Interviewer: The target is a HicB-like antitoxin domain-containing protein from the Microgenomates group: MGKVQFALSVIVIKEGDSFIAYSPALDLSTAGETYAEAKKRFEEAVGIFFEEISQKNTVDKALTELGWQKQNNEYLPPMVVGSQTENFSVPRFVN

The starting binder is an antibody Fv, numbered sequentially along each chain: VH: QVQLVQSGAEVKKPGSSVKVSCKASGGSSAGITIHWVRQAPGQGLEWIGHILIDFGITNYNQKFKGRATITADKSTSTAYMELSSLRSEDTAVYYCARPEFTIRGLLAYWGQGTLVTVSS VL: QIQLTQSPSSLSASVGDRVTITCSASSSVKYIYWYQQKPGKAPKAWIYYTDNLASGVPSRFSGSGSGTDYTLTISSLQPEDFATYYCQQYSNILLTFGGGTKVEIK

Predicted starting complex, target first:
């Protein structure tokens, strides 16, 4: 059986001594002691997620709830259209 | 199998705080979200908020913003809900609940509930 | 913050009756979820994605609706169906419950 491929935006942050991988498109996160471990566990979790919605025959509803759109018999995840570091100035409070 | 076990019943005075725990076990370790829902005697279900355990991200029902604090201990897979400035109308059974892994809007697994009684 | 209004708040019915419960959202939602709760027990997931029955739910139950108006229907009420039913929505990772509909024996 062939495989379907798609791209997801994955955010990885370091929190203390742990790494957390997250995808807004699936509302799915995993953790690991290293960057590589967090990413590997994330890939495994995505595989399980899609296997389960296929077995339950809930692909259309699950992805629709997560904001995916169906075009030309393909599912397109919500797109990350920007990521940037911005500088902010806030009032300085002195006693 | 997914299990959610909550701390025991509590009796509190008005103006104090309560902290209820919910230990999650079983099921997938990925994407764990714990929701808190309360039910006053004879009343309906009221969502308080949730926490994405691995990310530490919380979202609250606006009604409880400022009084409810949801936290988690990732090492023990335990979520906590603290409610401050208690009043008699906060007397309720407090539930934790976890979504089905692929059906993110469905609260499929529920704890046994924790009765919090606020009385003078 | 989407509000859900259930109607009626309570009803009395006999075994064998057709029962319809409504759930109206203050703005459009994608799906409605339903829960059954019996006294002294935690709620049980009953219907998901508006019209999918949770595991073990009898086929006499059905859900329907779209946009702002949703229903739960019991085609022929049975003794074990006397309970309180709650609708719920999930939008932008926030949840809202309806006020509940208590189904009582006549």
């Amino acid at each position: 059986m062939g495989k379907v491929q798609f791209a997801l935006s994955v955010i990885v942050i370091k929190e203390g001594d742990s790494f957390i991988a997250y995808s807004p498109a699936l509302d799915l996160s995993t953790a690991g002691e290293t960057y590589a471990e967090a990413k590997k566990r994330f890939e495994e979790a995505v595989g399980i997620f899609f296997e389960e919605i296929s077995q339950k025959n809930t692909v259309d509803k699950a992805l629709t709830e997560l904001g995916w759109q169906k075009q030309n018999n393909e599912y397109l995840p919500p797109m990350v259209v920007g990521s940037q570091t911005e500088n902010f100035s806030v009032p300085r409070f002195v006693n | 199998q997914v299990q959610l076990v909550q701390s025991g019943a509590e009796v509190k005075k008005p103006g104090s705080s309560v902290k209820v725990s919910c230990k999650a076990s079983g099921g997938s370790s990925a994407g764990i979200t714990i929701h808190w829902v309360r039910q006053a005697p004879g009343q309906g279900l009221e969502w308080i908020g949730h926490i994405l355990i691995d990310f530490g991200i919380t979202n609250y029902n606006q009604k409880f913003k400022g009084r409810a604090t949801i936290t988690a201990d990732k090492s023990t897979s335990t979520a906590y809900m603290e409610l401050s400035s208690l009043r008699s109308e906060d007397t309720a059974v407090y539930y934790c609940a976890r979504p089905e892994f692929t059906i993110r809007g469905l609260l499929a697994y529920w704890g046994q509930g924790t009765l919090v009684t606020v009385s003078s | 913050q989407i509000q859900l209004t259930q109607s009626p708040s309570s009803l009395s019915a006999s075994v064998g009756d057709r029962v319809t419960i409504t759930c109206s959202a203050s703005s459009s939602v994608k799906y409605i979820y339903w829960y059954q709760q019996k006294p002294g027990k935690a709620p049980k997931a009953w219907i998901y994605y508006t019209d999918n029955l949770a595991s073990g739910v009898p086929s006499r139950f059905s859900g329907s609706g779209s946009g702002t108006d949703y229903t739960l229907t019991i085609s022929s009420l049975q003794p074990e169906d006397f309970a309180t039913y709650y609708c719920q929505q999930y939008s932008n990772i926030l949840l809202t419950f309806g006020g509940g509909t208590k189904v009582e024996i006549k």

What is the site like?

Designer: The target's strands present Tyr22, Asp27 and Ser29, while its helices offer hydrophobic Ile48, Phe49 and Ile53 alongside charged Glu52, Lys56, Lys61 and Glu65. All structures and binding effects here are computed, with nothing measured. Each mutant is compared with the baseline, the best design so far. Initially that is the starting antibody, which has no reliable placement on the target.

Interviewer: What does heavy-chain Arg104→Ser do in CDR-H3?

Designer: It is predicted to be damaging, so arginine stays. Neither version settles into a dependable pose, and contacts cannot explain the difference.

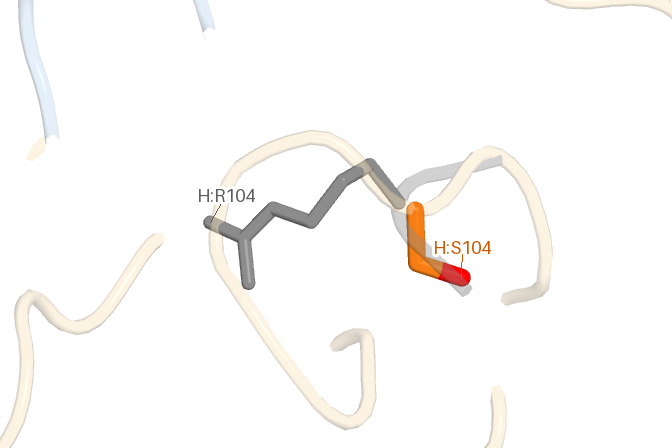
Heavy-chain Arg104→Ser, with the old binder overlaid on the new pose: old side chain gray, new one orange, and target residues, blue in close-ups, too distant to draw. Only one of the repeated predictions is pictured each time, with dashes for its possible hydrogen bonds; the discussion ignores those that don't recur across predictions.

Interviewer: And light-chain Ile93→Arg, in CDR-L3?

Designer: Predicted affinity increases greatly, and this mutant becomes the baseline. The antibody now has a well-defined pose, with the arginine hydrogen-bonding to target Tyr22 and forming a salt bridge with Asp27. A long side chain with a polar end probably suits these partners better than isoleucine does.

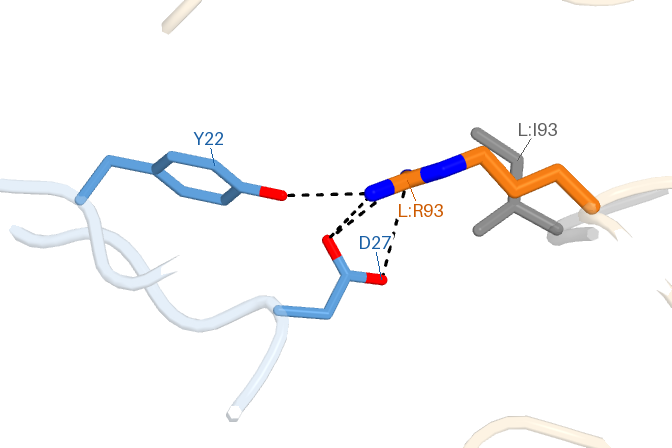
Light-chain Ile93→Arg with target Tyr22 and Asp27.

Interviewer: What about heavy-chain Thr102→Ser, in CDR-H3?

Designer: It is predicted to be tolerated, with no gain, so threonine stays. Threonine rests against target Phe49, Glu52 and Ile53 and hydrogen-bonds to Lys56. Serine, lacking the methyl group, loses Ile53 and bonds to Glu52 instead. Some contacts elsewhere also lapse, without evident cost.

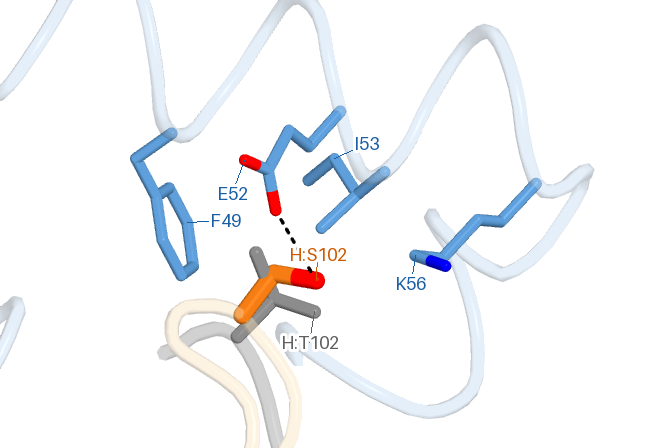
Heavy-chain Thr102→Ser with target Phe49, Glu52, Ile53 and Lys56.

Interviewer: How does heavy-chain Leu52→His fare in CDR-H2?

Designer: Predicted affinity is essentially unchanged, and the baseline stands. Leucine only grazes target Asp27, whereas histidine hydrogen-bonds to Ser29. That bond may merely repay the cost of taking polar groups out of water.

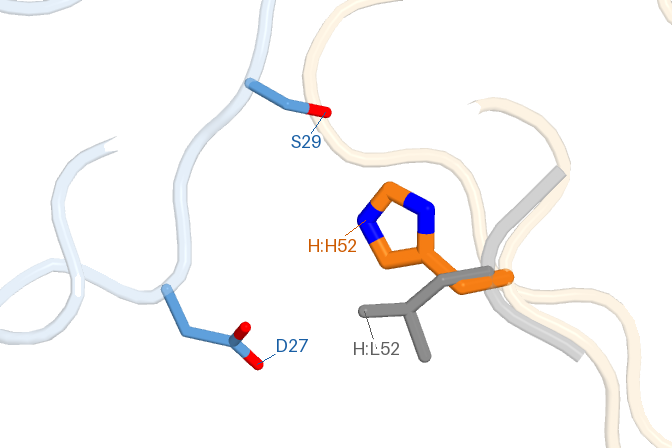
Heavy-chain Leu52→His with target Asp27 and Ser29.

Interviewer: What happens with heavy-chain Thr102→Asp?

Designer: This replacement is predicted to be neutral and is not kept. Aspartate preserves threonine's packing and forms a salt bridge with target Lys56, but it also lies near Glu52. Attraction and repulsion plausibly cancel.

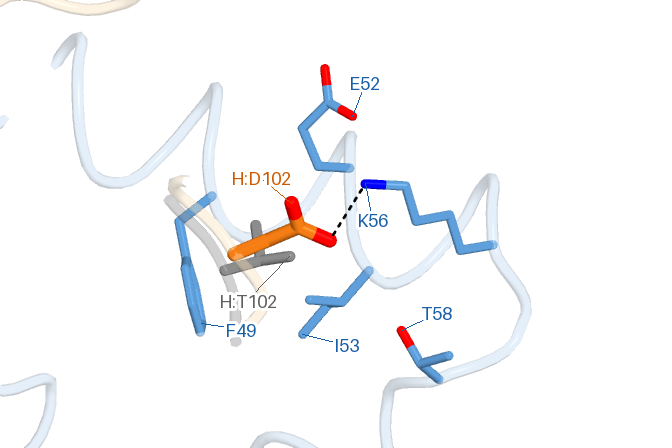
Heavy-chain Thr102→Asp with target Phe49, Glu52, Ile53, Lys56 and Thr58.

Interviewer: And heavy-chain Asp54→Gln, in CDR-H2?

Designer: The mutant is predicted to bind about as tightly, so aspartate remains. Aspartate touches target Ile20 and hydrogen-bonds to Ser29, while glutamine simply leans on Ser29. Neither the charge nor that bond seems essential.

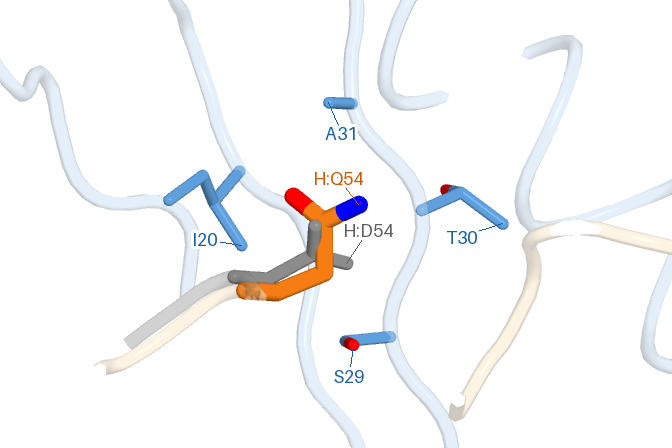
Heavy-chain Asp54→Gln with target Ile20, Ser29, Thr30 and Ala31.

Interviewer: What does light-chain Tyr49→Glu do in CDR-L2?

Designer: It is predicted to be severely damaging and is dropped. Tyrosine lies across the target's helical Thr58, Lys61, Ala62 and Glu65, hydrogen-bonding to Glu65. With glutamate, the antibody can no longer be placed reliably. Losing the broad ring and bringing a negative charge toward Glu65 are both likely causes.

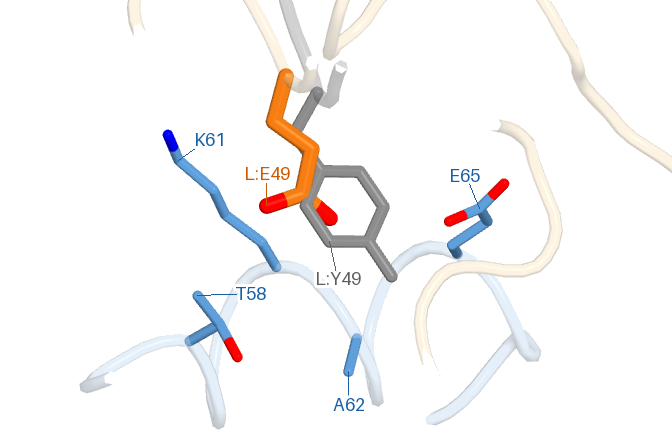
Light-chain Tyr49→Glu with target Thr58, Lys61, Ala62 and Glu65.

Interviewer: How about heavy-chain Arg104→Pro?

Designer: Predicted affinity decreases, so arginine is retained. It hydrogen-bonds to the backbone of target Leu26 and Asp27, and its own backbone bonds to Glu65. Proline offers only packing against Leu66, and heavy-chain Gly105 and light-chain Tyr49 also lose their bonds to target Glu65. Since serine also fares poorly, arginine's reach and hydrogen-bond donors may be what matter.

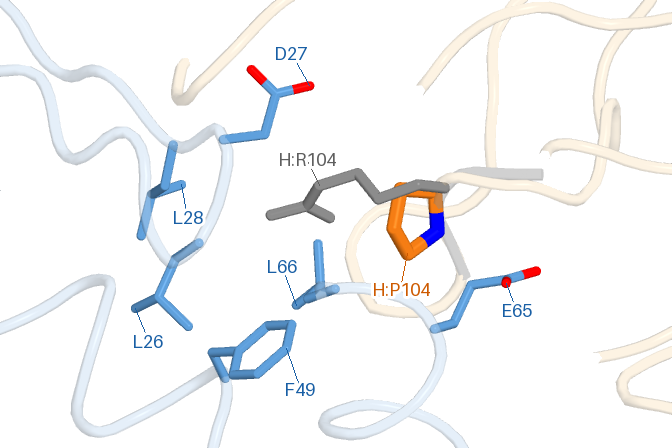
Heavy-chain Arg104→Pro with target residues including Leu26, Asp27, Glu65 and Leu66.

Interviewer: And light-chain Tyr31→Gln, in CDR-L1?

Designer: This mutant is predicted to bind more weakly and is set aside. Tyrosine covers target Lys61, Thr64 and Glu65, but glutamine reaches only Lys61, and neighbouring light-chain Lys30 loses its bond to the target backbone. The flat ring seems to cover this helix better than a flexible amide.

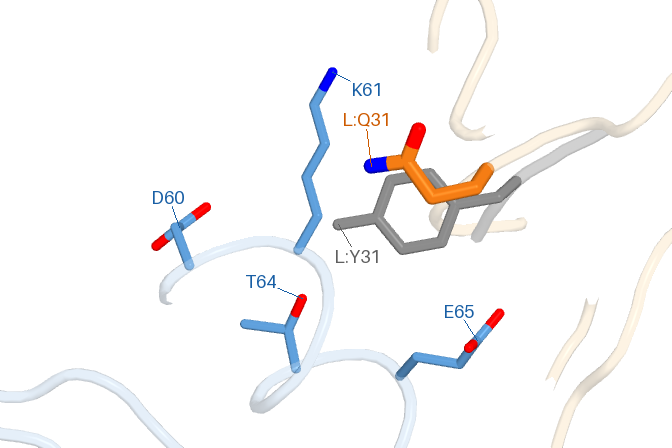
Light-chain Tyr31→Gln with target Asp60, Lys61, Thr64 and Glu65.

Interviewer: What about heavy-chain Phe55→Leu, in CDR-H2?

Designer: It is predicted to be advantageous and joins light-chain Arg93 in the baseline. Phenylalanine contacts target Ile13, Ile20, Tyr22 and Ser29, while leucine keeps only Tyr22. Heavy-chain Asp54 shifts its packing from target Ile20 to Ser29. The smaller side chain may fit more comfortably, but the contacts alone do not explain the gain.

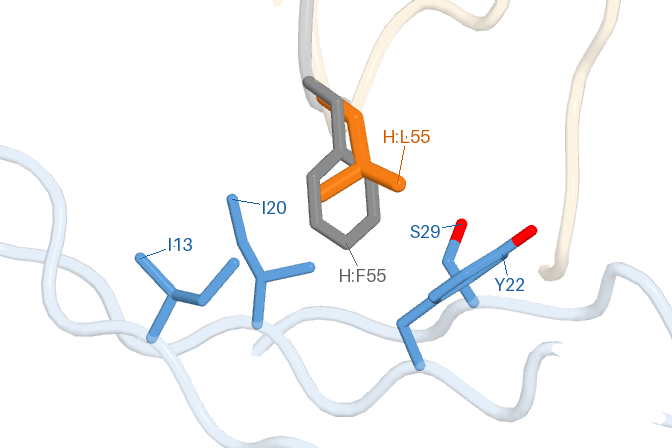
Heavy-chain Phe55→Leu with target Ile13, Ile20, Tyr22 and Ser29.

Interviewer: How does heavy-chain Leu52→Lys fare?

Designer: The mutant is predicted to bind more tightly and becomes the baseline. Leucine just brushes the target's strands, whereas lysine lies against Tyr22 and hydrogen-bonds to the Asp27 backbone. Heavy-chain Arg104 also trades some hydrogen bonding for salt bridges with target Asp27 and Glu65. Lysine's long stem and charged tip may help by combining packing with bonding, which neither leucine nor histidine does here.

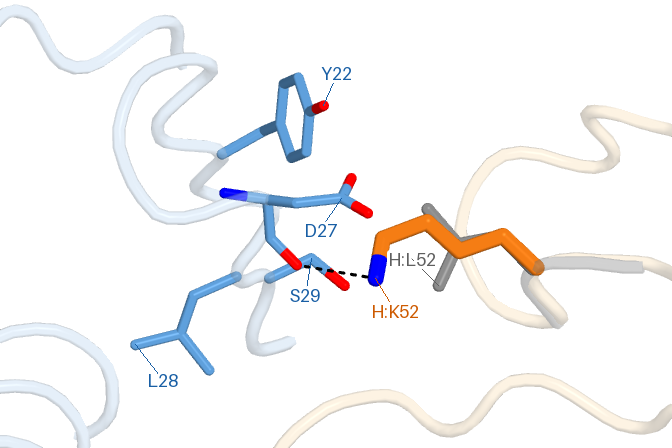
Heavy-chain Leu52→Lys with target Tyr22, Asp27, Leu28 and Ser29.

Interviewer: And light-chain Lys30→Ser, in CDR-L1?

Designer: Predicted affinity decreases, so lysine stays. It hydrogen-bonds to the backbone of target Thr64, while serine, probably too short, makes no lasting contact. Heavy-chain Arg104 also rearranges, losing its salt bridge with target Glu65.

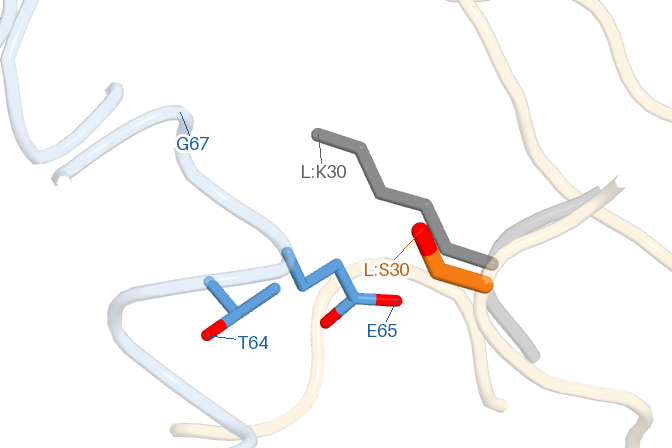
Light-chain Lys30→Ser with target Thr64, Glu65 and Gly67.

Interviewer: What does light-chain Asn52→Tyr do in CDR-L2?

Designer: It is predicted to be tolerated without benefit, leaving the baseline as it is. Asparagine hydrogen-bonds to target Lys61. Tyrosine instead bonds to the Asn57 backbone and rests on Thr58 and Lys61, so a larger footprint need not raise predicted affinity.

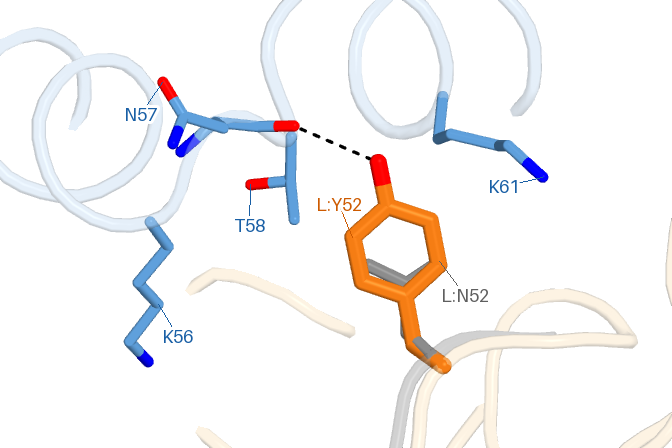
Light-chain Asn52→Tyr with target Lys56, Asn57, Thr58 and Lys61.

Interviewer: What happens with light-chain Tyr31→Asn?

Designer: The replacement is predicted to be damaging and is not adopted. Tyrosine sits against target Lys61 and Glu65, which asparagine scarcely reaches. Light-chain Tyr33 gains a hydrogen bond to target Glu65, but heavy-chain Arg104 loses its salt bridge there. As with glutamine, an amide appears a poor substitute for the ring.

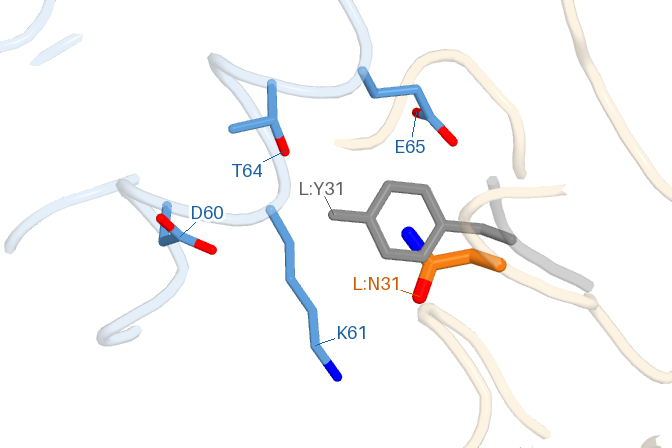
Light-chain Tyr31→Asn with target Asp60, Lys61, Thr64 and Glu65.

Interviewer: And light-chain Arg93→Tyr?

Designer: Predicted affinity holds about level, and arginine remains. Tyrosine only skims target Tyr22 and Asp27, giving up the hydrogen bond and salt bridge, and heavy-chain Lys52 loses its hold on the same residues. The contacts do not explain this tolerance. Despite arginine's large advantage over isoleucine, its salt bridge appears dispensable in this baseline.

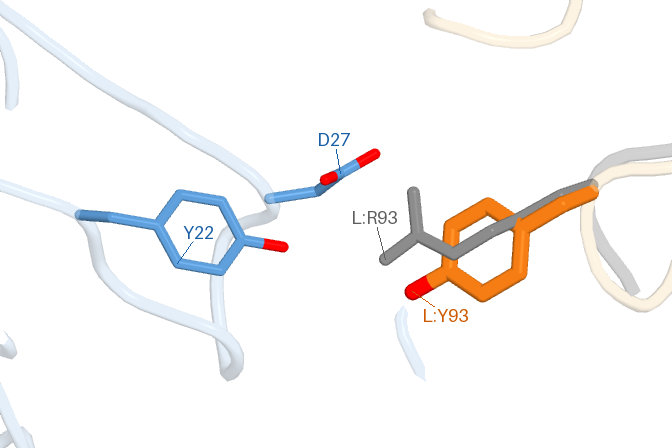
Light-chain Arg93→Tyr with target Tyr22 and Asp27.

Interviewer: Which design ranks highest overall?

Designer: The one carrying light-chain Ile93→Arg + heavy-chain Phe55→Leu + heavy-chain Leu52→Lys. It has a confidently modelled interface and is predicted to bind far more tightly than the starting antibody.

Its sequence is: VH: QVQLVQSGAEVKKPGSSVKVSCKASGGSSAGITIHWVRQAPGQGLEWIGHIKIDLGITNYNQKFKGRATITADKSTSTAYMELSSLRSEDTAVYYCARPEFTIRGLLAYWGQGTLVTVSS VL: QIQLTQSPSSLSASVGDRVTITCSASSSVKYIYWYQQKPGKAPKAWIYYTDNLASGVPSRFSGSGSGTDYTLTISSLQPEDFATYYCQQYSNRLLTFGGGTKVEIK

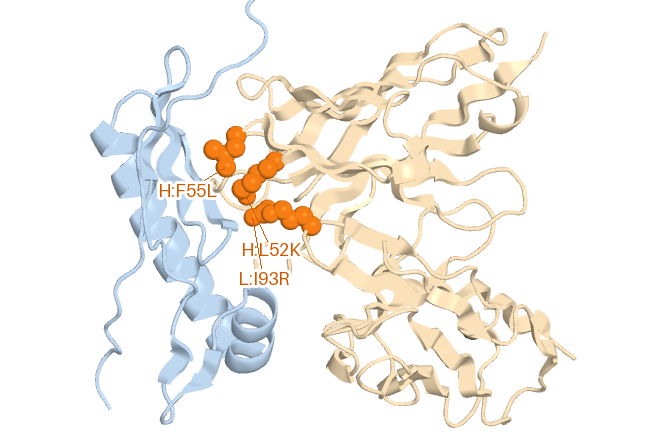
The whole final complex, target pale blue and binder pale orange, with side chains that differ from the start as orange spheres.

Interviewer: So what does this target want from a binder?

Designer: Along the target helix bearing Lys61 and Glu65, the predictions favor broad aromatic side chains, light-chain Tyr31 and Tyr49, with light-chain Lys30 reaching the backbone. Around target Tyr22 and Asp27, they favor long hydrogen-bond donors: heavy-chain Lys52, and light-chain Arg93, where tyrosine also serves in the final background. Leucine is preferred to phenylalanine at heavy-chain 55. Heavy-chain Arg104 links the two regions by pairing with target Asp27 and Glu65.

Heavy-chain Phe101 covers target Leu28, Ile48 and Phe49, though no mutant tests its importance. Heavy-chain 54 and 102 and light-chain 52 accept the alternatives tried, without predicted gain.

The predictions argue against isoleucine at light-chain 93, amides at light-chain 31, and shortening heavy-chain Arg104 or light-chain Lys30. They weigh especially heavily against trading light-chain Tyr49 for glutamate beside target Glu65.